# Minibinder mutations against a four helix bundle protein

The target was a four helix bundle protein from Candidatus Peribacteria.

Target sequence: MHIRMHEKLIVWQESHKLCVWVYQLTGKFPDRERFGLITQMQRASFSVSANIAEGNRRRTTRDKIRFLNISAASLEEVHSGFFLAKDLQYISLEEFHKTDIFINRVSYLLMRFTIALKNV

Starting binder sequence: DDELEKKFEKFLDAAFDVLGPDFFMDKNGQIYYEEPDDISIEDAIKVFEKALEEFDLDSVEVIFIDKKGKLTKKKIKNLKK

Predicted structure:
Amino acid sequence: MHIRMHEKLIVWQESHKLCVWVYQLTGKFPDRERFGLITQMQRASFSVSANIAEGNRRRTTRDKIRFLNISAASLEEVHSGFFLAKDLQYISLEEFHKTDIFINRVSYLLMRFTIALKNV
Amino acid sequence: DDELEKKFEKFLDAAFDVLGPDFFMDKNGQIYYEEPDDISIEDAIKVFEKALEEFDLDSVEVIFIDKKGKLTKKKIKNLKK
Repeated sequence: MHIRMHEKLIVWQESHKLCVWVYQLTGKFPDRERFGLITQMQRASFSVSANIAEGNRRRTTRDKIRFLNISAASLEEVHSGFFLAKDLQYISLEEFHKTDIFINRVSYLLMRFTIALKNV
Repeated sequence: DDELEKKFEKFLDAAFDVLGPDFFMDKNGQIYYEEPDDISIEDAIKVFEKALEEFDLDSVEVIFIDKKGKLTKKKIKNLKK
């Protein structure tokens, strides 16, 4: 198994697009969430792409995987936040489904990248 | 069983190698294909059919998302079975 250079770029690019989407959607949440769910979800979404970038700069495979695992955990935090936002009716069911699909795509890319590193 | 799981893993690898990041699977094992500009849903179905045949798998269920965002669920069958 090998890791293509464009796959490294693609996982970061998709995580960045997700981060933009999270900022856009959470901007519609009630003002009472400004320092609660809004801040927490925005921080988590930024952490996804930031830890991918950090992992790419690490010298050892073990360190690369450690940062990718942090990205995966942050992505799960974002996902959990959107389940809550859906249940609190901050977003429509349609917005939730679109977001769920997007998160699953990023999660799959991240998982494949992590597995590829483990098998080198 | 281990043999079936290994066949499915090879199927996933083969499909991803051809279809790229528009092919993905969720935590429940549901497969998605989000139609990009360069590989149509019709062509992706052919890729899935070829991979099912190559690895001797019966079928796979895929949710296709077209360029307008419309979701269609299809069960793609091995043409030799």

All structures and binding effects described here were predicted computationally, not measured.

## Trial 1: F16H, F23G, F24M, E34R

In the starting binder, the first baseline, Phe16 touched target Leu109 and Arg112, and Phe23 touched target Tyr108. Phe24 lay against target Ile101, Asn104, Arg105 and Tyr108, while Glu34 formed a salt bridge with that arginine. The variant's affinity was estimated to be far lower than the baseline's. It could not be placed reliably on the target; losing three phenyl rings plausibly removed too much packing.

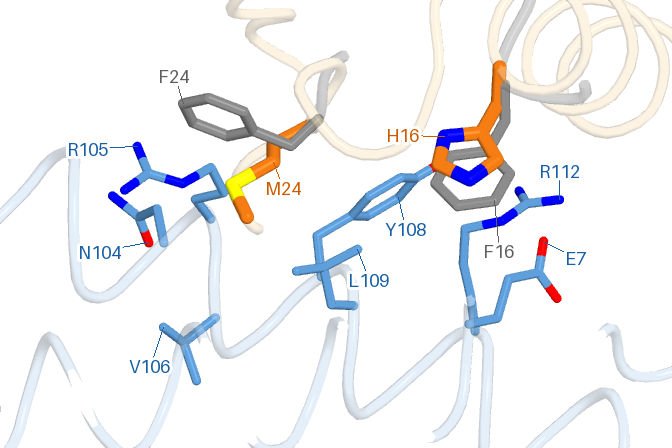
F24M and F16H overlaid on the earlier pose, with old side chains gray, new ones orange, and target residues including Arg105, Tyr108 and Leu109 blue. Dashes in these pictures mark polar contacts in a single prediction; some don't hold up in repeat predictions, and the text doesn't count them.

## Trial 2: F16Q

Phe16, in the binder's first helix, rested against target Leu109 and Arg112. The sequence containing F16Q was predicted to bind far more loosely. No dependable complex emerged. Polar glutamine was probably a poor substitute for a ring covering leucine and the hydrocarbon stem of arginine.

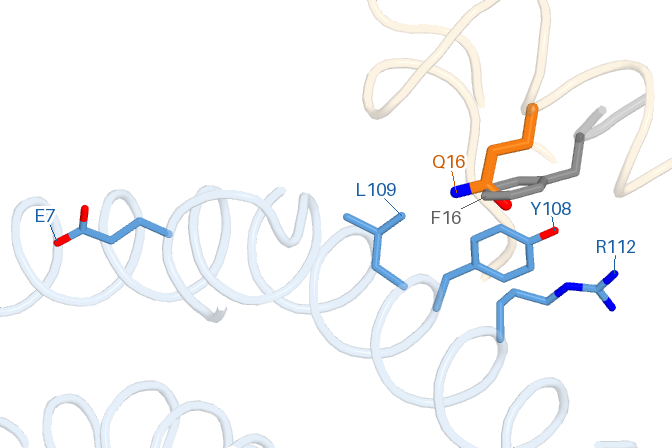
F16Q near target Tyr108, Leu109 and Arg112.

## Trial 3: F24W

Phe24, on the binder's first strand, contacted target Ile101, Asn104, Arg105 and Tyr108. Given F24W, the variant was expected to roughly equal the baseline in binding, and the baseline was retained. Tryptophan kept all those partners except Asn104. Elsewhere, binder Phe16 reached target Tyr108 and hydrogen bonds formed to target Arg105 and His79, but binder Ile65 left target Ile101. Gains and losses may have cancelled.

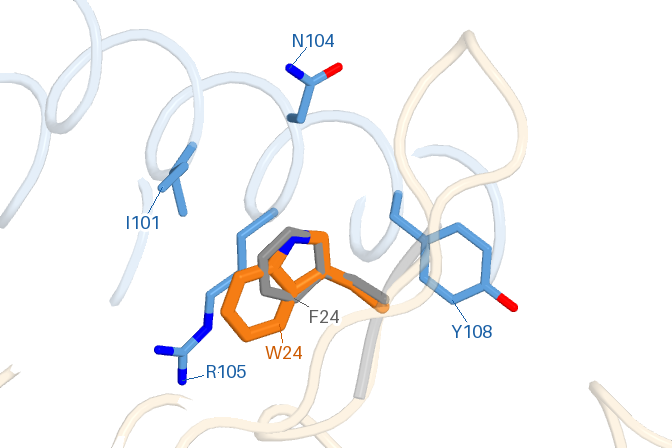
F24W with target Ile101, Asn104, Arg105 and Tyr108.

## Trial 4: F16H

Histidine replaced binder Phe16 beside target Leu109 and Arg112. The F16H variant showed poorer predicted binding. Its placement was uncertain, but the smaller, more polar ring may have supplied only part of phenylalanine's hydrophobic surface.

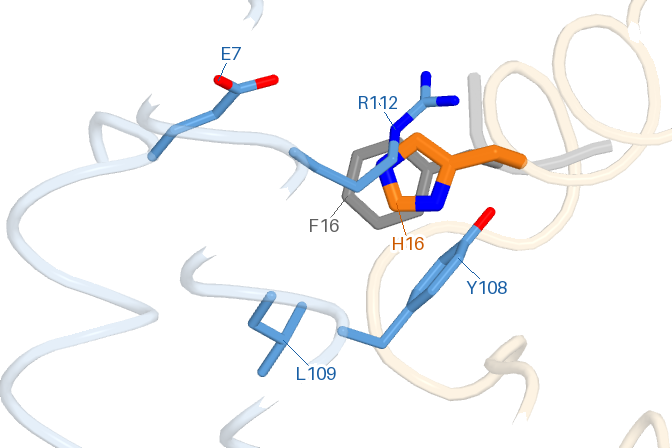
F16H near target Tyr108, Leu109 and Arg112.

## Trial 5: L12I, D13Y, F23T, M25I

In the binder's first helix, Leu12 grazed target Tyr108 and Arg112, and Asp13 formed a salt bridge with the latter. Binder Phe23 and Met25 leaned on target Tyr108. Affinity was estimated to be far below the baseline's. No trustworthy geometry resulted. Removing the charge pair and shortening the side chains around that tyrosine could both have contributed.

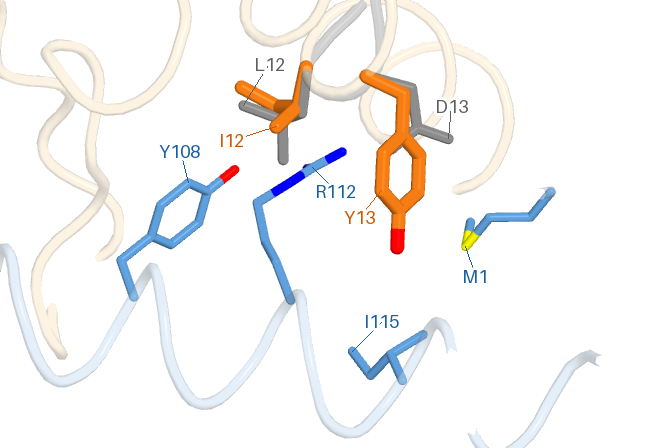
D13Y and L12I overlaid on the earlier pose, near target Tyr108 and Arg112.

## Trial 6: F24W, K27R, I31L, L79K

Binder Phe24 lay along the target helix from Ile101 to Tyr108, and loop residue Lys27 paired with target Glu76. Binder Ile31 and Leu79 had no persistent target contacts. The sequence containing these mutations was predicted to bind more tightly and became the baseline.

Arg27 kept the salt bridge, lay against target His79, and hydrogen-bonded to target His79 and Asn104. Binder Asp22 gained a salt bridge with target Arg105. Trp24 packed as in trial 3, while Leu31 and Lys79 stayed off the interface. Since F24W alone had changed little, arginine's broad array of hydrogen-bond donors was a plausible explanation, though K27R was never isolated.

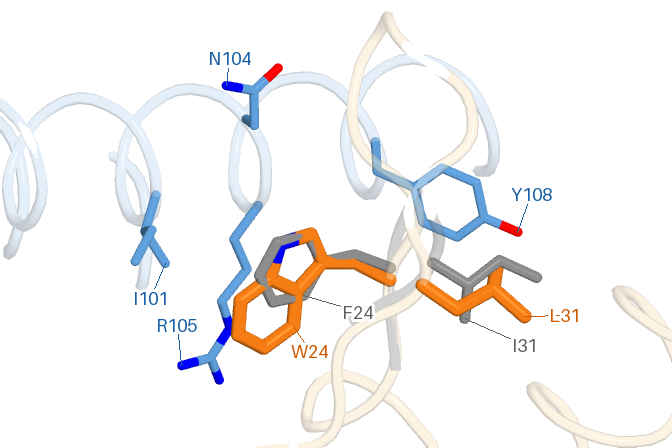
F24W and I31L, with target Ile101, Asn104, Arg105 and Tyr108.

## Trial 7: E34Q

Glu34, on the binder's second strand, formed a salt bridge with target Arg105. Given E34Q, the variant was expected to surpass the baseline in binding, and it was carried forward. Gln34 still touched the arginine without the charge pair, so the contacts did not explain the gain. With binder Asp22 already paired there, a second carboxylate may not have repaid the cost of shedding its water.

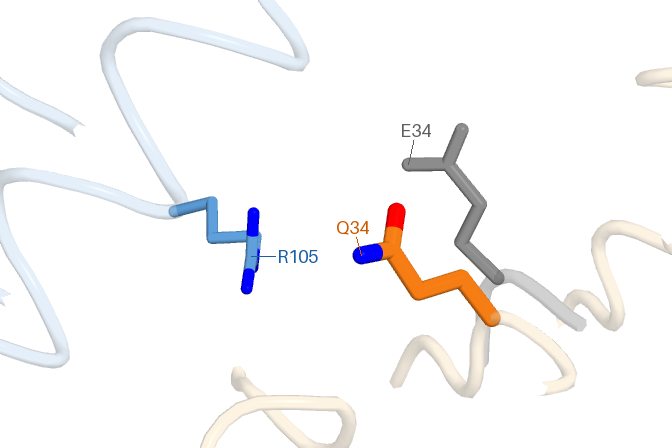
E34Q beside target Arg105.

## Trial 8: D22K

Asp22, in a binder loop, formed a salt bridge with target Arg105. The D22K variant showed much poorer predicted binding. Lys22 put a positive charge close to that arginine, probably turning attraction into repulsion.

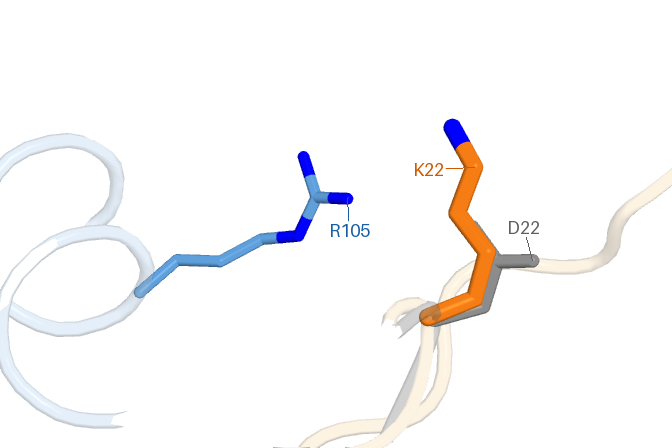
D22K beside target Arg105.

## Trial 9: L12E, F16D, D26N, R27K

Binder Leu12 grazed target Tyr108 and Arg112, while Phe16 covered both and target Leu109. Asp26 touched target Asn104, and Arg27 engaged target Glu76, His79 and Asn104. The variant's affinity was estimated to be far lower than the baseline's. Its contacts could not be resolved, but the loss was consistent with earlier polar replacements of Phe16.

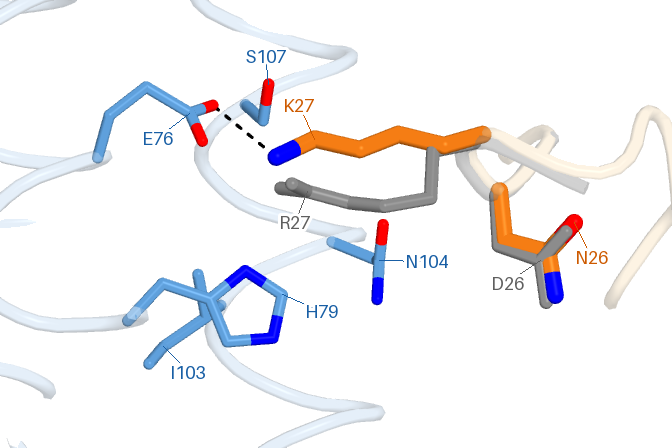
R27K and D26N near target Glu76, His79 and Asn104.

## Trial 10: L12Y, F16L, M25F, D26L

Binder Leu12 bordered the target patch of Tyr108, Leu109 and Arg112 that Phe16 covered. Met25 touched target Tyr108, and Asp26 touched target Asn104. The mutated sequence was predicted to bind far more loosely. No reliable arrangement was found, leaving the cause open, but hydrophobic character alone seemed insufficient at these positions.

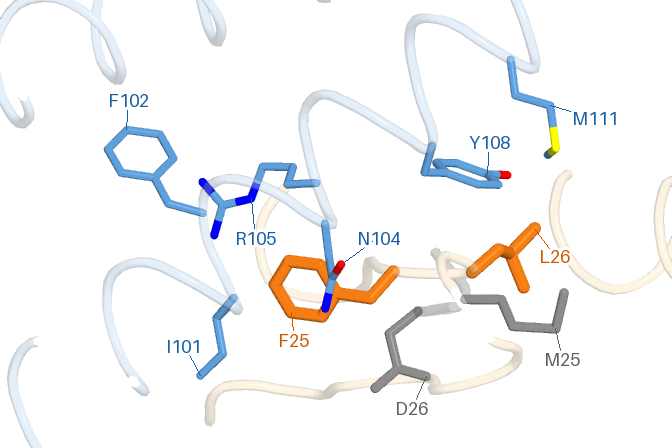
M25F and D26L near target Asn104, Arg105 and Tyr108.

## Trial 11: L12W, D13Y, F23V, D26H

Binder Leu12 and Phe23 brushed target Tyr108, Asp13 paired with target Arg112, and Asp26 met target Asn104. Given these mutations, the variant was expected to fall far short of the baseline in binding.

Trp12 hydrogen-bonded to target Tyr108, and His26 to target Asp100 and Asn104. However, Tyr13 held no lasting contact, binder Phe16 and Pro21 left target Leu109, and Arg27 lost its hydrogen bond to target His79. The new bonds apparently could not offset these losses.

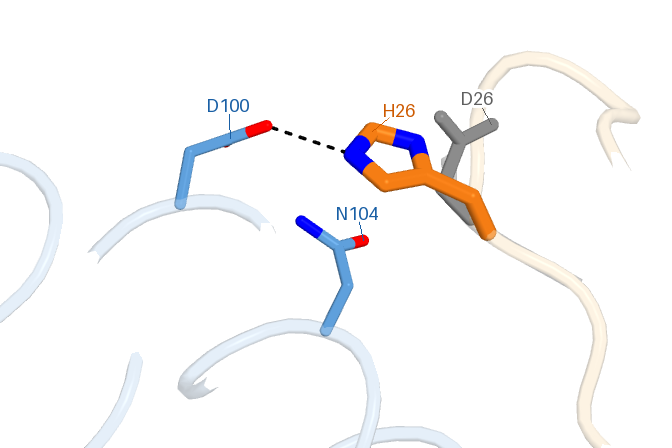
D26H with target Asp100 and Asn104.

## Trial 12: M25K

Met25, on the binder's first strand, rested on target Tyr108. The M25K variant showed essentially unchanged predicted binding and was not kept. Lys25 preserved the contact, suggesting that its hydrocarbon stem could stand in for methionine.

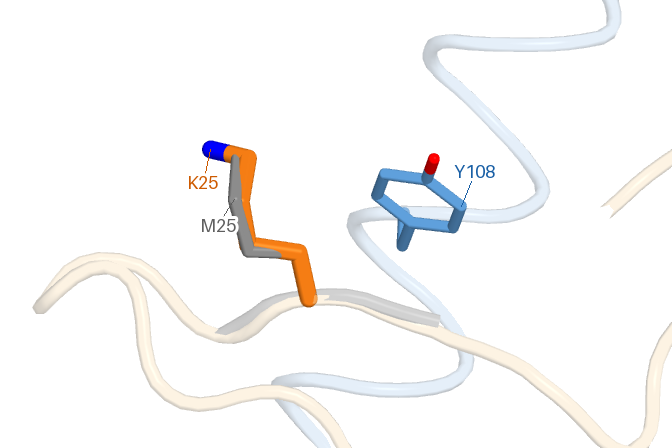
M25K beside target Tyr108.

## Trial 13: P21G, D22E, R27P, L71Y

Binder Pro21 sat against target Ile10 and Leu109, and Asp22 paired with target Arg105. Arg27 engaged target Glu76, His79 and Asn104, while Leu71 skimmed target His97 and Ile101. Affinity was estimated to be far below the baseline's.

Glu22 retained the salt bridge and Tyr71 settled against target Ile101. Gly21 kept only a backbone hydrogen bond to target Arg105, and Pro27 only packing against target Asn104. The lost contacts in both loops probably outweighed any gain.

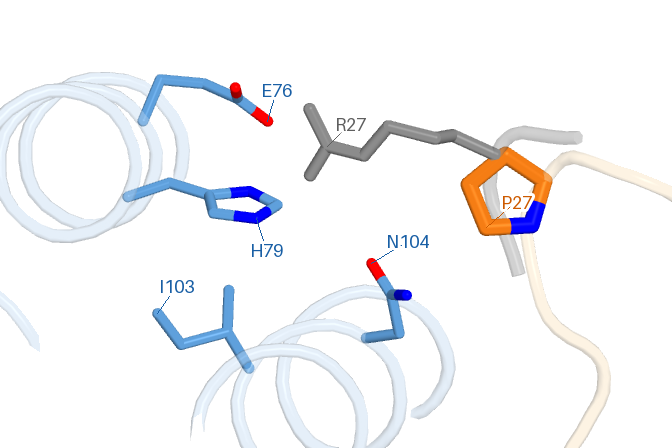
R27P near target Glu76, His79 and Asn104.

## Trial 14: D1S, L4E, F16W, P21T

Binder Asp1 and Leu4 lacked regular target contacts. Phe16 covered target Tyr108, Leu109 and Arg112, while Pro21 touched target Ile10 and Leu109 and made a backbone hydrogen bond with target Arg105. The sequence containing these mutations was predicted to bind more tightly and became the baseline.

Trp16 and Thr21 kept the same partners, and binder Leu12 gained a backbone hydrogen bond with target Arg112. The larger indole may have filled the patch better, although no single mutation could be credited.

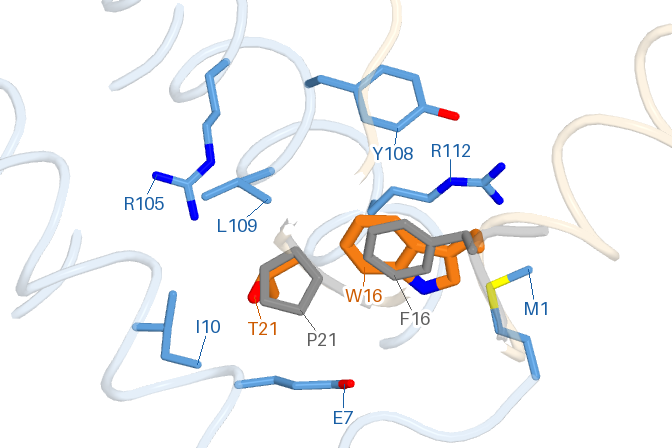
F16W and P21T with target Ile10, Arg105, Tyr108, Leu109 and Arg112.

## Trial 15: L12I, D13F, D22K, F23Y

Binder Leu12 and Asp13 held target Arg112 by a backbone hydrogen bond and a salt bridge. Asp22 and Phe23 lightly contacted target Arg105 and Tyr108, respectively. Given these mutations, binding was expected to fall far short of the baseline's. The bound arrangement was uncertain. Losing acids near both target arginines was a plausible cause, especially as D22K alone had been damaging.

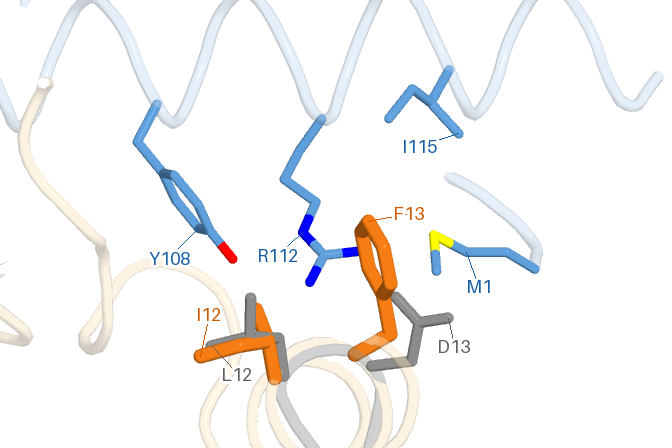
D13F and L12I overlaid on the earlier pose, near target Tyr108 and Arg112.

## Trial 16: W16H, T21A, D26T, L71F

Binder Trp16 covered target Tyr108, Leu109 and Arg112, and Thr21 touched target Ile10 and Leu109. Asp26 met target Asn104, while Leu71 skimmed target His97 and Ile101. The variant showed much poorer predicted binding. It could not be positioned with confidence. Smaller side chains at 16 and 21 may have uncovered target Leu109, in keeping with the earlier F16H result.

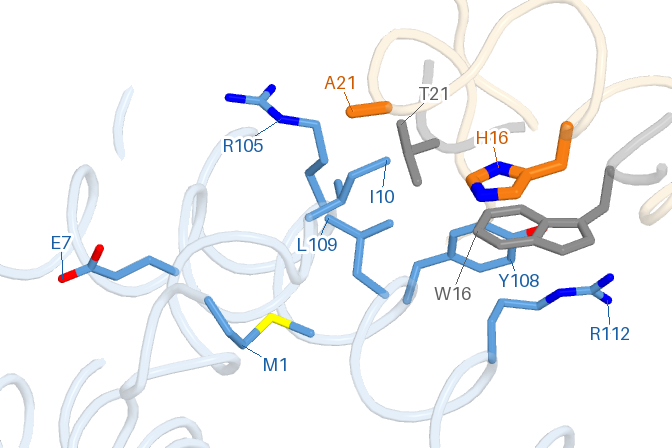
W16H and T21A near target Ile10, Tyr108, Leu109 and Arg112.

## Trial 17: D22Q, F23Y, R27K, Y32K

Binder Asp22 and Phe23 brushed target Arg105 and Tyr108, respectively. Arg27 engaged target Glu76, His79 and Asn104, and Tyr32 lay against target Ile101. The variant's affinity was estimated to be far lower than the baseline's. No dependable contacts were available. The lysines might have weakened the hydrogen bonding at 27 and the nonpolar packing at 32.

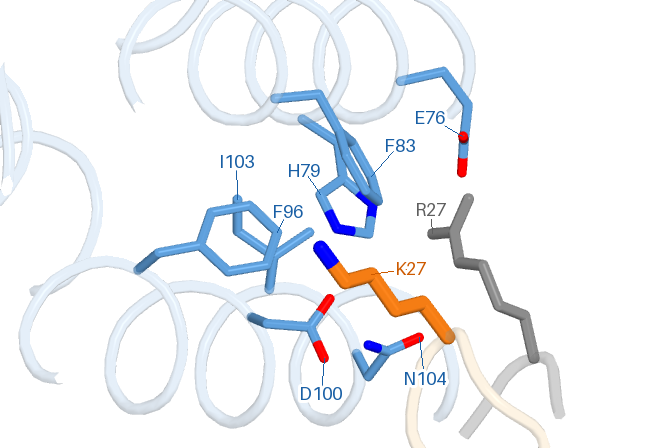
R27K overlaid on the earlier pose, near target Glu76, His79 and Asn104.

## The resulting design

The best design came from trial 14 and carried D1S, L4E, F16W, P21T, F24W, K27R, I31L, E34Q and L79K. Its predicted binding was far better than the starting binder's, and its interface was modelled with confidence.

Final binder sequence: SDEEEKKFEKFLDAAWDVLGTDFWMDRNGQLYYQEPDDISIEDAIKVFEKALEEFDLDSVEVIFIDKKGKLTKKKIKNKKK

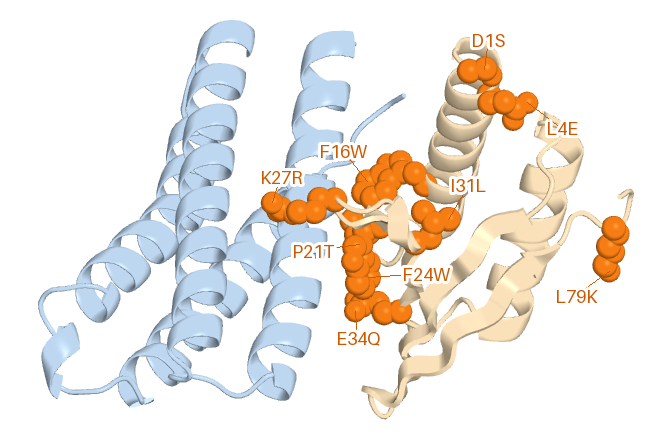
The final complex, with the target pale blue, the binder pale orange, and side chains differing from the start as orange spheres.

## What the predictions favored

The predictions favored a large aromatic, phenylalanine or tryptophan, at binder position 16 against target Tyr108, Leu109 and Arg112. Either ring served at 24, beside target Arg105 and Tyr108, and either methionine or lysine at 25. Proline or threonine at 21 covered target Ile10 and Leu109, while Tyr32 covered target Ile101.

Around this packing, the preferred design had Asp13 paired with target Arg112, Asp26 against target Asn104, and Arg27 linking target Glu76, His79 and Asn104, although these positions changed only alongside others. Near target Arg105, the predictions favored aspartate over lysine at 22 and neutral glutamine over glutamate at 34.

The clearest changes to avoid were a smaller polar residue at 16 and a positive charge at 22. Combinations that removed Asp13 or Arg27 were also consistently disfavored, even when they added contacts elsewhere.